Target, an IS66 transposase central domain-containing protein from Morganellaceae: MAHARRKFTEAQKVQPGKKAGRAEQGLTFIARLYAIEREAQPFSPDERRRLRQEKATPILKDFYDWLTEASRTVLPKSAIGTAITYALNQWLKLCLSGRRSYQY

Starting binder, a nanobody: QVQLVESGGGLVQAGGSLRLSCAASGFTVSTNSMYWYRQAPGKEREWVAAIFASTGATEYADSVKGRFTISRDNAKNTVYLQMNSLKPEDTAVYYCYVRRSGDYWGQGTQVTVSA

Predicted complex (target, then binder):
Amino acid sequence: MAHARRKFTEAQKVQPGKKAGRAEQGLTFIARLYAIEREAQPFSPDERRRLRQEKATPILKDFYDWLTEASRTVLPKSAIGTAITYALNQWLKLCLSGRRSYQY
Amino acid sequence: QVQLVESGGGLVQAGGSLRLSCAASGFTVSTNSMYWYRQAPGKEREWVAAIFASTGATEYADSVKGRFTISRDNAKNTVYLQMNSLKPEDTAVYYCYVRRSGDYWGQGTQVTVSA
Repeated sequence: MAHARRKFTEAQKVQPGKKAGRAEQGLTFIARLYAIEREAQPFSPDERRRLRQEKATPILKDFYDWLTEASRTVLPKSAIGTAITYALNQWLKLCLSGRRSYQY
Repeated sequence: QVQLVESGGGLVQAGGSLRLSCAASGFTVSTNSMYWYRQAPGKEREWVAAIFASTGATEYADSVKGRFTISRDNAKNTVYLQMNSLKPEDTAVYYCYVRRSGDYWGQGTQVTVSA
């Protein structure tokens, strides 16, 4: 997830005059996931796992919906299009691996 | 199979309100993220609002935030866009959209806001 966040931050920087917040929308999803990880830190390993499944999984599903919707409405070669493509490529890998999506 | 039918558009004075409806068939709105887009004359289609399937969270374009509300009625399989404090800049054809195996758009409903 940290690499995906960097891609969206980079897209936000190179599109300063444009508004739209497509990069900001992506960063908002990522920030919600990081907030869940922060909430989980004081809990036991089993409670952290339950918290992630209960709170992070629905956000991840909605983030995937957003990624696929946004990919249809942005220019693929743009900074935001590149960030979305990167996240989709990493998504399947991170979802299959699961436990390492928060590794920073 | 998948159909989206928008309704509720019309002519309204600035400051007025309209509620758009998007009746869905061929899929369930409660398990699919749903979106409103709009297209003003001479402009590209732009995203307006989203309601996400899993969390029920909503998001809005900055130009409509605080004035528009997206919602859904699962029993009627319908998505709504409540538009308040309408401005002439909101004049557009409004489209309902869902992404499933492909992209599905409604036919659109015209909203015209007069000064």

The site is largely helical. At the start, the binder's CDR2 loop lies against target Phe29, Pro58, Ile59 and Trp66 and hydrogen-bonds to target Asp62, while CDR3 meets target Thr68, Glu69 and Arg72. Residues are numbered sequentially along each chain, without an antibody numbering scheme. All structures and outcomes here are computed predictions about the interface, not measurements.

What does E59N do to the starting design?

Binder Glu59, in CDR2, only grazes target Thr28. The change is predicted to strengthen binding, and this variant becomes the working design. Asn59 lightly brushes target Gln25 and Phe29, too little to explain the gain, though shedding a negative charge may suit a site with several acidic residues.

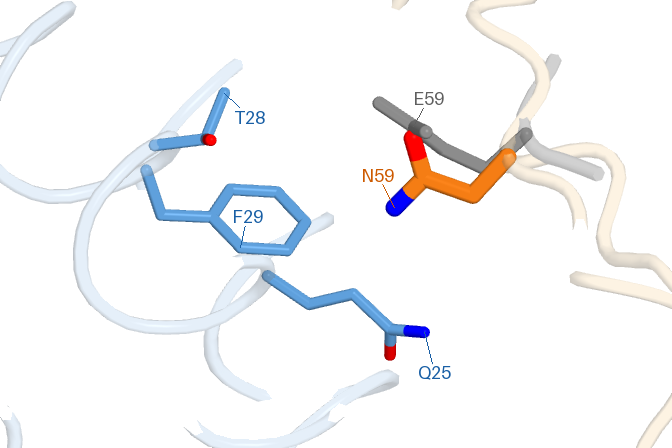
E59N beside target Gln25, Thr28 and Phe29, with the old side chain gray, the new one orange and target residues blue. Each close-up shows one of several predicted models, with close polar atoms joined by dashes; the description keeps to bonds found in a majority of the models.

How does CDR2 respond to the larger side chains of F52W+S54Y?

Binder Phe52 rests on target Phe29, Asp62 and Trp66, while binder Ser54 touches target Pro58 and bonds to Asp62 through both backbone and side chain. The pair comes out behind in the prediction and is dropped. Trp52 adds contact with target Asp65 and Tyr54 with target Lys61, but the serine's side-chain bond disappears, and binder Tyr37 loses target Arg22 and Thr73. Those losses may outweigh the added packing.

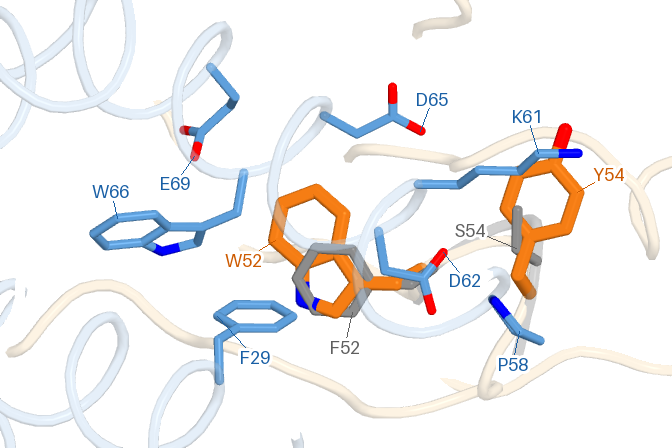
F52W+S54Y among target Phe29, Pro58, Lys61, Asp62, Asp65 and Trp66.

And F52W by itself?

This step enlarges only the ring lying on target Phe29, Asp62 and Trp66. The result is a large predicted loss, with no reliable placement of the binder. Tryptophan may be hard to accommodate in the binder as it stands.

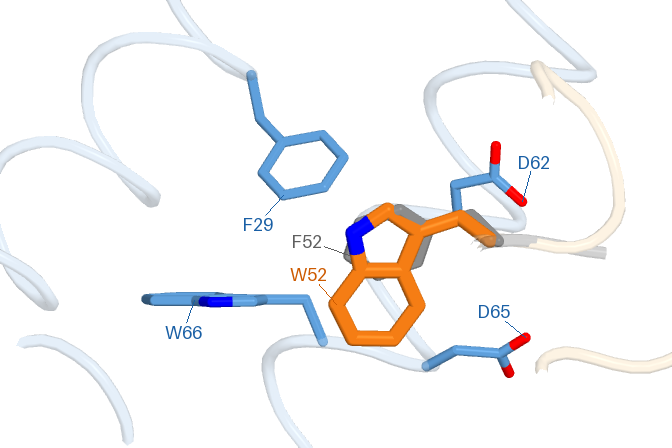
F52W with target Phe29, Asp62, Asp65 and Trp66.

What happens when S33V+T55S+Y97L+R99K alters all three CDRs?

In CDR1, Ser33 hydrogen-bonds to target Asp65. In CDR2, Thr55 touches target Pro58 and Ile59 and bonds to Asp62. In CDR3, Tyr97 lies on target Glu69, and Arg99 on target Thr68 and Arg72. The variant falls far behind in the prediction. Its position on the target is uncertain, and no single change can be blamed.

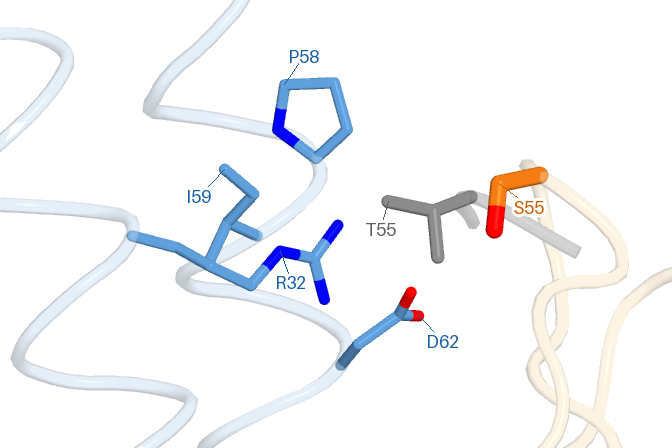
T55S overlaid on the earlier pose, near target Arg32, Pro58, Ile59 and Asp62.

How about F52L+A53L+S54Q+Y97F?

The binder's Phe52, Ala53 and Ser54 all meet target Asp62, the alanine only faintly, and its Tyr97 leans on target Glu69. Together the changes are predicted to weaken binding greatly, and no dependable complex emerges. Replacing an aromatic ring while enlarging the next two residues may spoil the fit of CDR2.

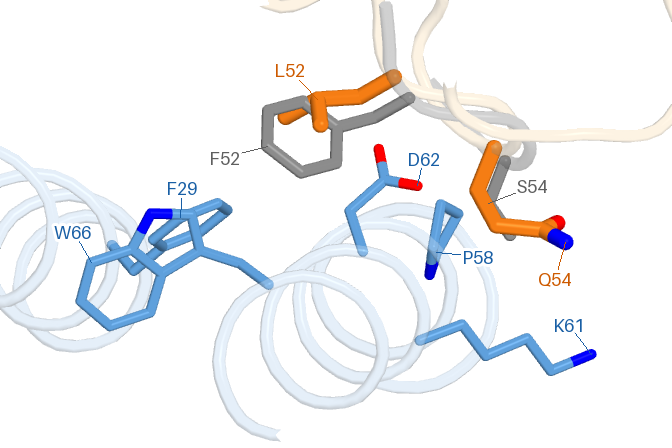
S54Q and F52L with target Phe29, Pro58, Lys61, Asp62 and Trp66.

What comes of the pairing F52W+A57S?

Binder Phe52 sits against the target's Phe29 and Trp66, and Ala57, further along CDR2, just reaches target Arg32. This is another large predicted loss without a trustworthy pose. A serine at 57 evidently does not offset the tryptophan.

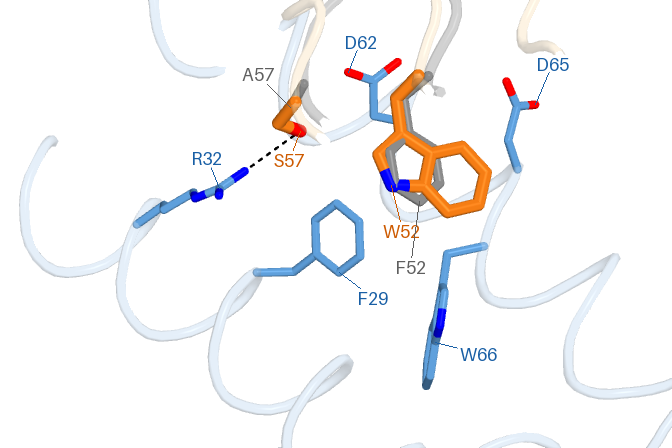
F52W+A57S beside target Phe29, Arg32, Asp62 and Trp66.

What does T55S do alone?

Binder Thr55 fits against target Pro58, Ile59 and Asp62 and hydrogen-bonds to the aspartate. Serine keeps the hydroxyl and gives up a methyl group. It comes out far behind in the prediction, with the binder's placement unresolved. In this version of the loop, the methyl may supply packing or steady the local shape.

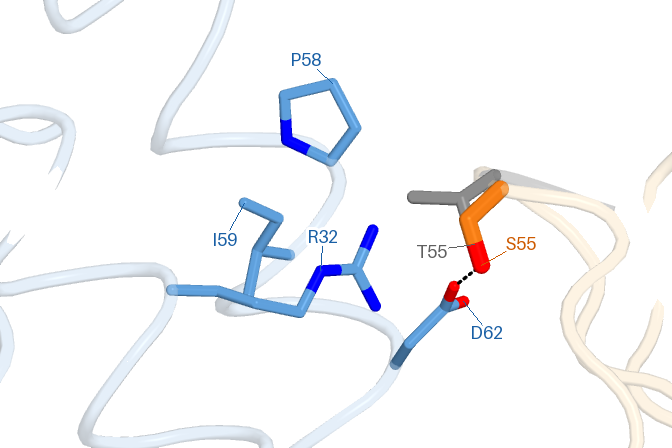
T55S with target Arg32, Pro58, Ile59 and Asp62.

What of the complementary change, T55V?

Valine keeps the branched shape that binder Thr55 presents to target Pro58 and Ile59, but has no hydroxyl for target Asp62. The predicted loss is again large and the pose uncertain. These two steps suggest that threonine contributes both shape and polarity here. The working design still carries only E59N.

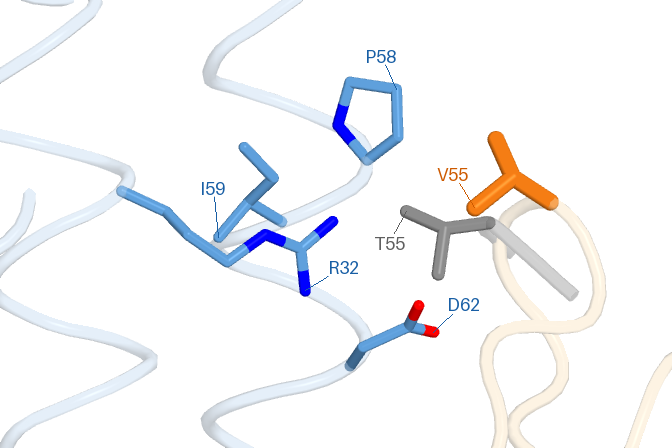
T55V overlaid on the earlier pose, near target Arg32, Pro58, Ile59 and Asp62.

How does F52W+S54Y+T55S+R99P fare?

The three CDR2 residues gather around target Asp62, while binder Arg99 touches target Thr68 and Arg72, placing two positive charges close together. The combination comes out ahead in the prediction and becomes the working design.

The binder shifts. Its Trp52 reaches target Gln25 as well as Phe29, Asp62 and Trp66, its Tyr54 adds target Lys61, its Ser55 keeps the bonds to target Asp62, and its Pro99 rests on target Glu69. The backbones of binder Ala53 and Thr58 gain bonds to target Asp62 and Arg32 respectively, and binder Ala57 settles against that arginine. In exchange, binder Ser33 leaves target Asp65, and binder Tyr35 loses its packing on target Glu69.

Relief of charge repulsion may help, and the shift may make room for the larger rings. Since F52W+S54Y and T55S each lose separately, the changes appear to depend on one another. R99P is never tested alone.

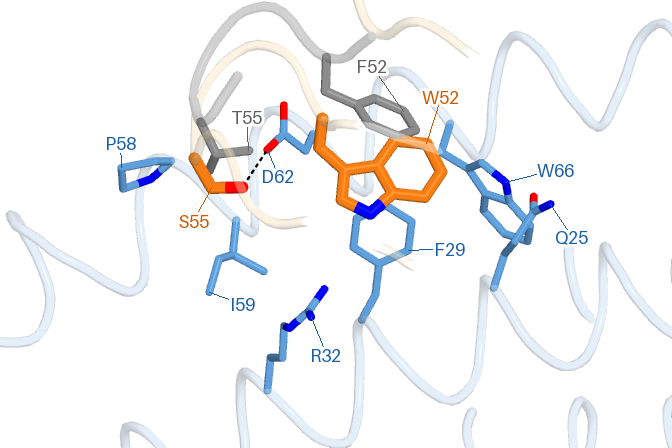
T55S and F52W among target Gln25, Phe29, Pro58, Ile59, Asp62 and Trp66.

Does removing a hydroxyl with Y54F matter?

Binder Tyr54 lies across target Pro58, Lys61 and Asp62, with its backbone bonded to the last. The prediction is essentially level, so tyrosine stays. Phe54 makes the same contacts, suggesting that the ring and backbone do the work.

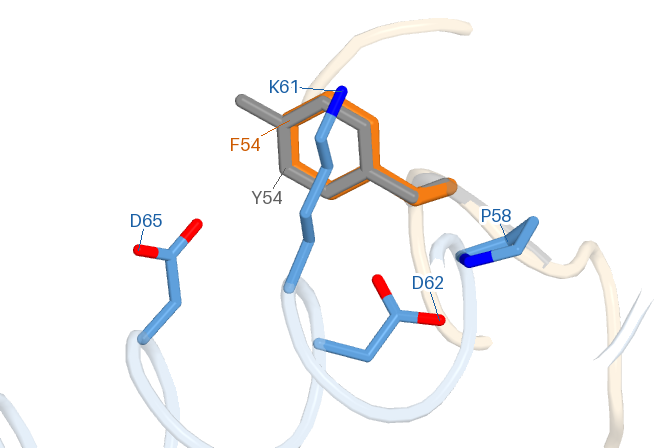
Y54F with target Pro58, Lys61, Asp62 and Asp65.

What follows from W52F+Y54V+Y97N+P99H?

Binder Trp52 covers the target's Phe29 and Trp66, binder Tyr54 its Pro58 and Lys61, and binder Tyr97 and Pro99 both meet its Glu69, the tyrosine by a hydrogen bond. Binding is predicted to weaken sharply, and the model finds no convincing arrangement. Shrinking three aromatic residues at once plausibly removes too much contact surface.

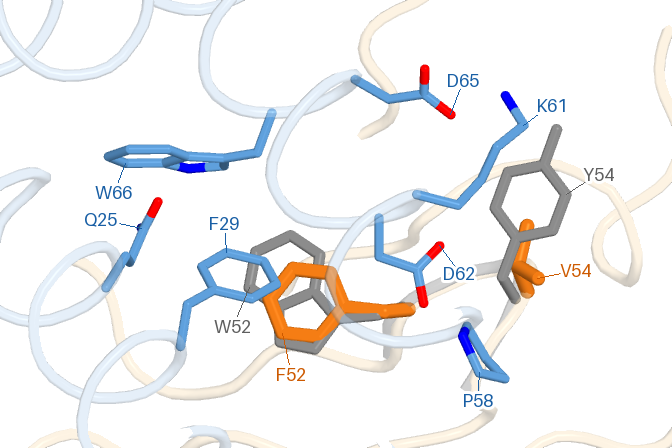
W52F and Y54V among target Gln25, Phe29, Pro58, Lys61, Asp62 and Trp66.

Where does Y35Q+Y54G+P99K+S101W lead?

Tyr35, in CDR1, skims target Arg22, Gln25, Trp66 and Glu69. Binder Tyr54 covers target Pro58 and Lys61, binder Pro99 meets target Glu69, and Ser101 in CDR3 has no steady partner. The step brings a large predicted loss and leaves the pose in doubt. Losing the ring at 54 or restoring a positive charge at 99 could contribute, but neither is isolated.

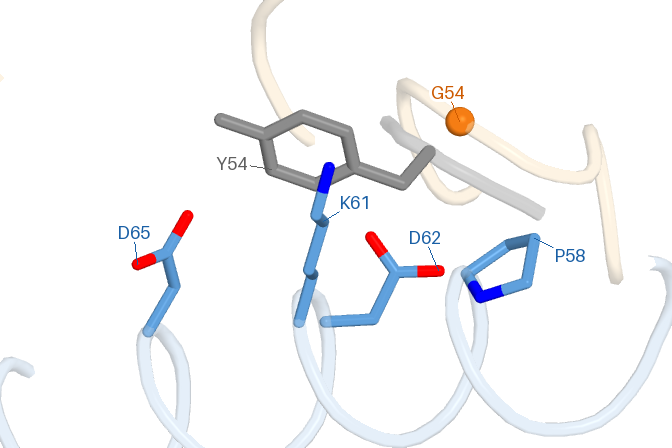
Y54G overlaid on the earlier pose, near target Pro58, Lys61, Asp62 and Asp65.

What is the effect of Y54N?

A small amide replaces the binder ring that spans target Pro58, Lys61 and Asp62. The variant lands far behind in the prediction, even though Asn54 keeps those neighbors and adds hydrogen bonds to target Asp62 and Asp65. Elsewhere, binder Lys65 loses its salt bridge to target Glu24, which picks up other contacts, and binder Asp103 approaches the like-charged target Glu69. Extra hydrogen bonds, which must compete with water, may not repay these costs and the loss of a broad ring.

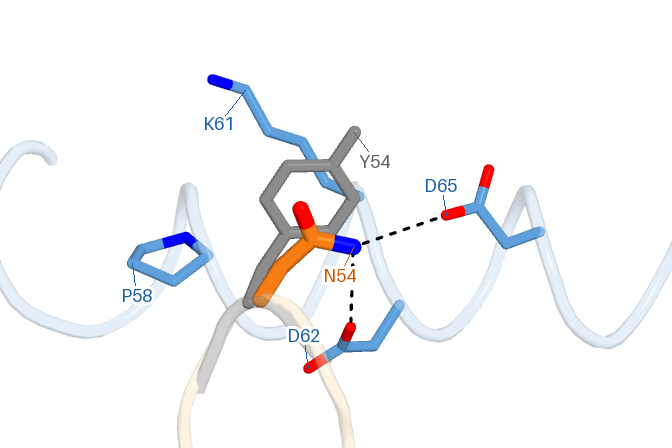
Y54N beside target Pro58, Lys61, Asp62 and Asp65.

How does S101D+D103E affect CDR3?

Binder Ser101 makes no lasting contact, while binder Asp103 forms a salt bridge with target Arg72. The pair gives a predicted gain and joins the working design. Asp101 has no steady partner either, and Glu103 gives up the bridge and merely brushes target Thr73. However, the backbone of binder Arg100 now bonds to target Arg72, and framework Trp47 forms a backbone-to-backbone bond with target Lys19, while binder Ala57 eases away from target Arg32. The benefit seems indirect, as the new side chains' contacts do not explain it.

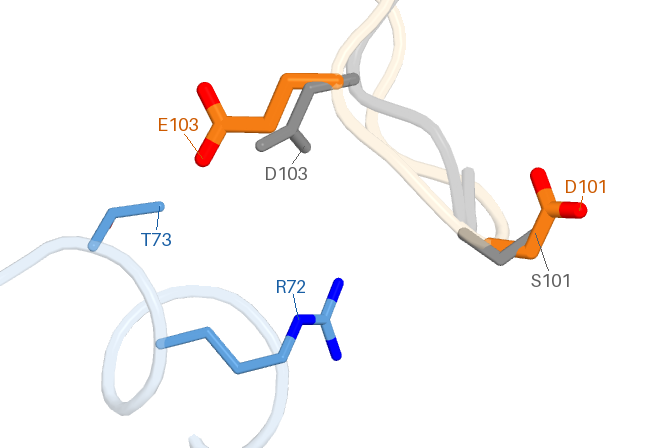
S101D+D103E near target Arg72 and Thr73.

What does Y54N do in this new setting?

Binder Tyr54 still lies over target Pro58, Lys61 and Asp62. Once more the predicted loss is large, this time with no credible pose. The same result in two backgrounds supports the value of a ring here.

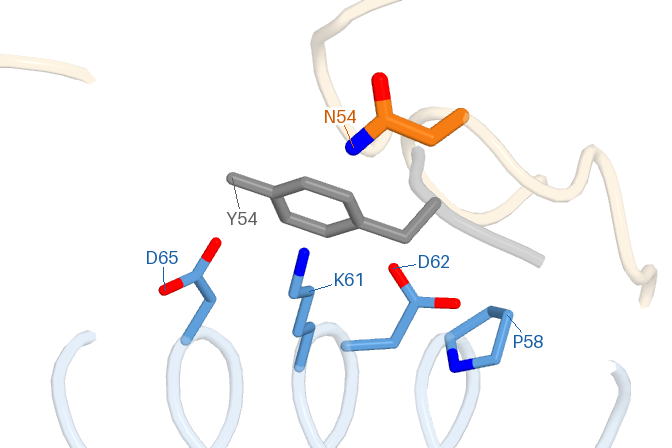
Y54N overlaid on the earlier pose, near target Pro58, Lys61, Asp62 and Asp65.

What if W52F restores the original residue?

Binder Trp52 contacts target Gln25, Phe29, Asp62 and Trp66. The reversal is predicted to weaken binding greatly. Phe52 retains only target Phe29 and Asp62, and framework Glu46 and Trp47 lose their hold on target Lys19. The shifted pose seems to need tryptophan's reach, although the earlier design favored phenylalanine, so the preferred ring depends on its surroundings.

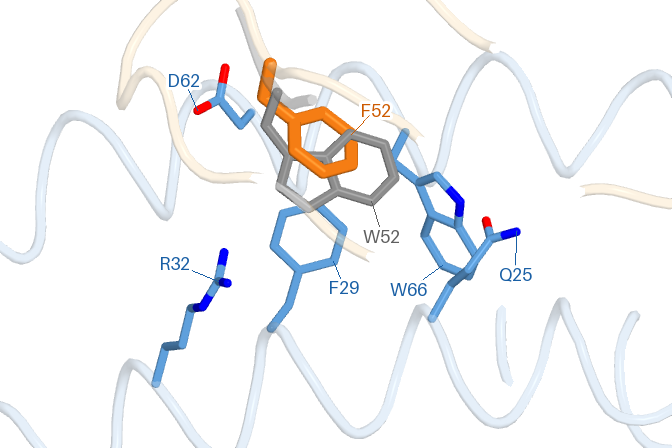
W52F with target Gln25, Phe29, Arg32, Asp62 and Trp66.

How does the interface take S55Y+A57R?

Binder Ser55 nestles against target Pro58 and Ile59 while bonding to Asp62, and binder Ala57 lightly meets target Arg32. The pair comes out far behind in the prediction and cannot be placed with confidence. Tyrosine may crowd the serine's niche, and arginine may repel target Arg32.

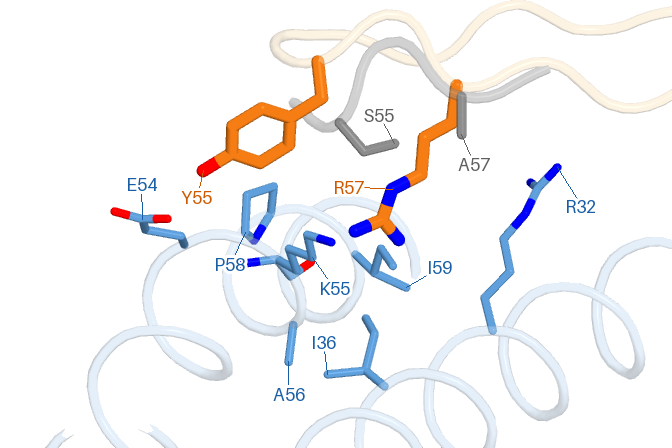
S55Y+A57R overlaid on the earlier pose, near target Arg32, Ile36, Pro58 and Ile59.

What about Y35S in CDR1?

In the working design, binder Tyr35 hydrogen-bonds to target Arg22. The change produces a large predicted loss, with no well-defined complex. Serine also has a hydroxyl, but is probably too short to deliver it to the same spot or fill the ring's space.

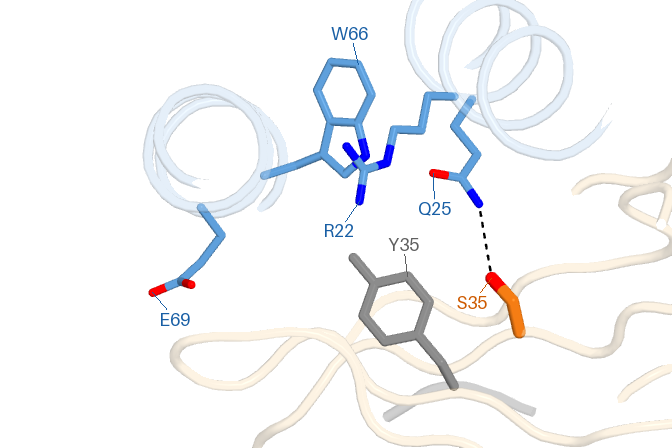
Y35S with target Arg22, Gln25, Trp66 and Glu69.

What does W52Y+Y54H+A57S+G102D bring?

Binder Trp52 and Tyr54 cover the patches on either side of target Asp62, binder Ala57 grazes target Arg32, and Gly102 in CDR3 has no consistent contact. The variant comes out behind in the prediction and is set aside. His54 adds a hydrogen bond to target Asp65, Ser57 adds one to target Arg32, and Asp102 just reaches target Arg72. But Tyr52 no longer covers target Gln25 or Trp66, and the framework contacts with target Lys19 disappear. The resemblance to W52F suggests that the smaller ring contributes to the loss.

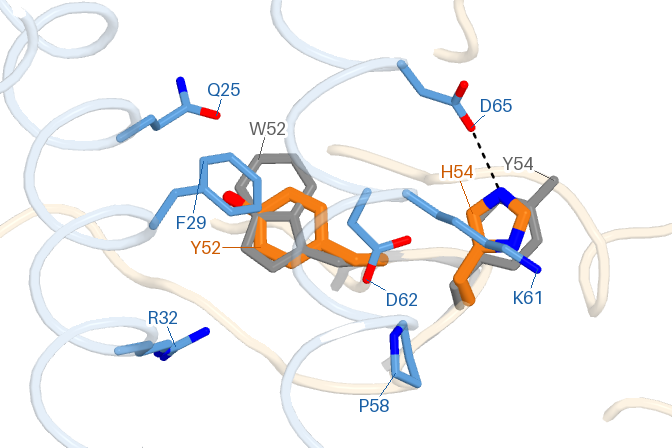
Y54H and W52Y among target Gln25, Phe29, Pro58, Lys61, Asp62 and Asp65.

Which design is best overall?

It carries F52W+S54Y+T55S+E59N+R99P+S101D+D103E. It comes out far ahead of the start in the prediction, and its interface is modelled with confidence.

Its sequence: QVQLVESGGGLVQAGGSLRLSCAASGFTVSTNSMYWYRQAPGKEREWVAAIWAYSGATNYADSVKGRFTISRDNAKNTVYLQMNSLKPEDTAVYYCYVPRDGEYWGQGTQVTVSA

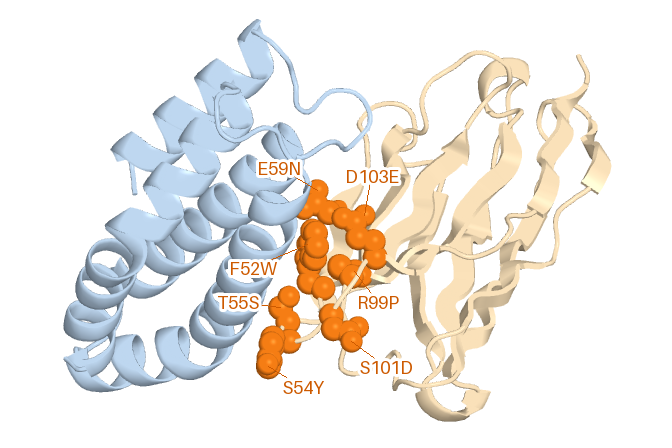
The whole final complex, with the target pale blue, the binder pale orange and side chains that differ from the start as orange spheres.

What does this target want from a binder?

The predictions favor a CDR2 that surrounds target Asp62 with backbone hydrogen bonds from binder positions 53 to 55 and packs rings on either side. In the final pose, that means tryptophan at 52 across target Gln25, Phe29 and Trp66, tyrosine or phenylalanine at 54 over target Pro58 and Lys61, and a small hydroxyl-bearing residue at 55.

Around this core, they favor binder Tyr35 reaching target Arg22 and neutral asparagine over glutamate at binder position 59. The best model also sets binder Tyr97 and Pro99 against target Glu69, and meets target Arg32 and Arg72 with backbone bonds. The framework takes part too, with Glu46 and Trp47 on the target's Lys19 loop and Lys65 paired with target Glu24.

The predictions argue against shrinking the final binder's rings at 35, 52 or 54, even in return for hydrogen bonds, and against combining bulk at 55 with a positive charge at 57. They also favor judging changes in combination, because tryptophan at 52 and serine at 55 each lose alone, yet both belong to the best design.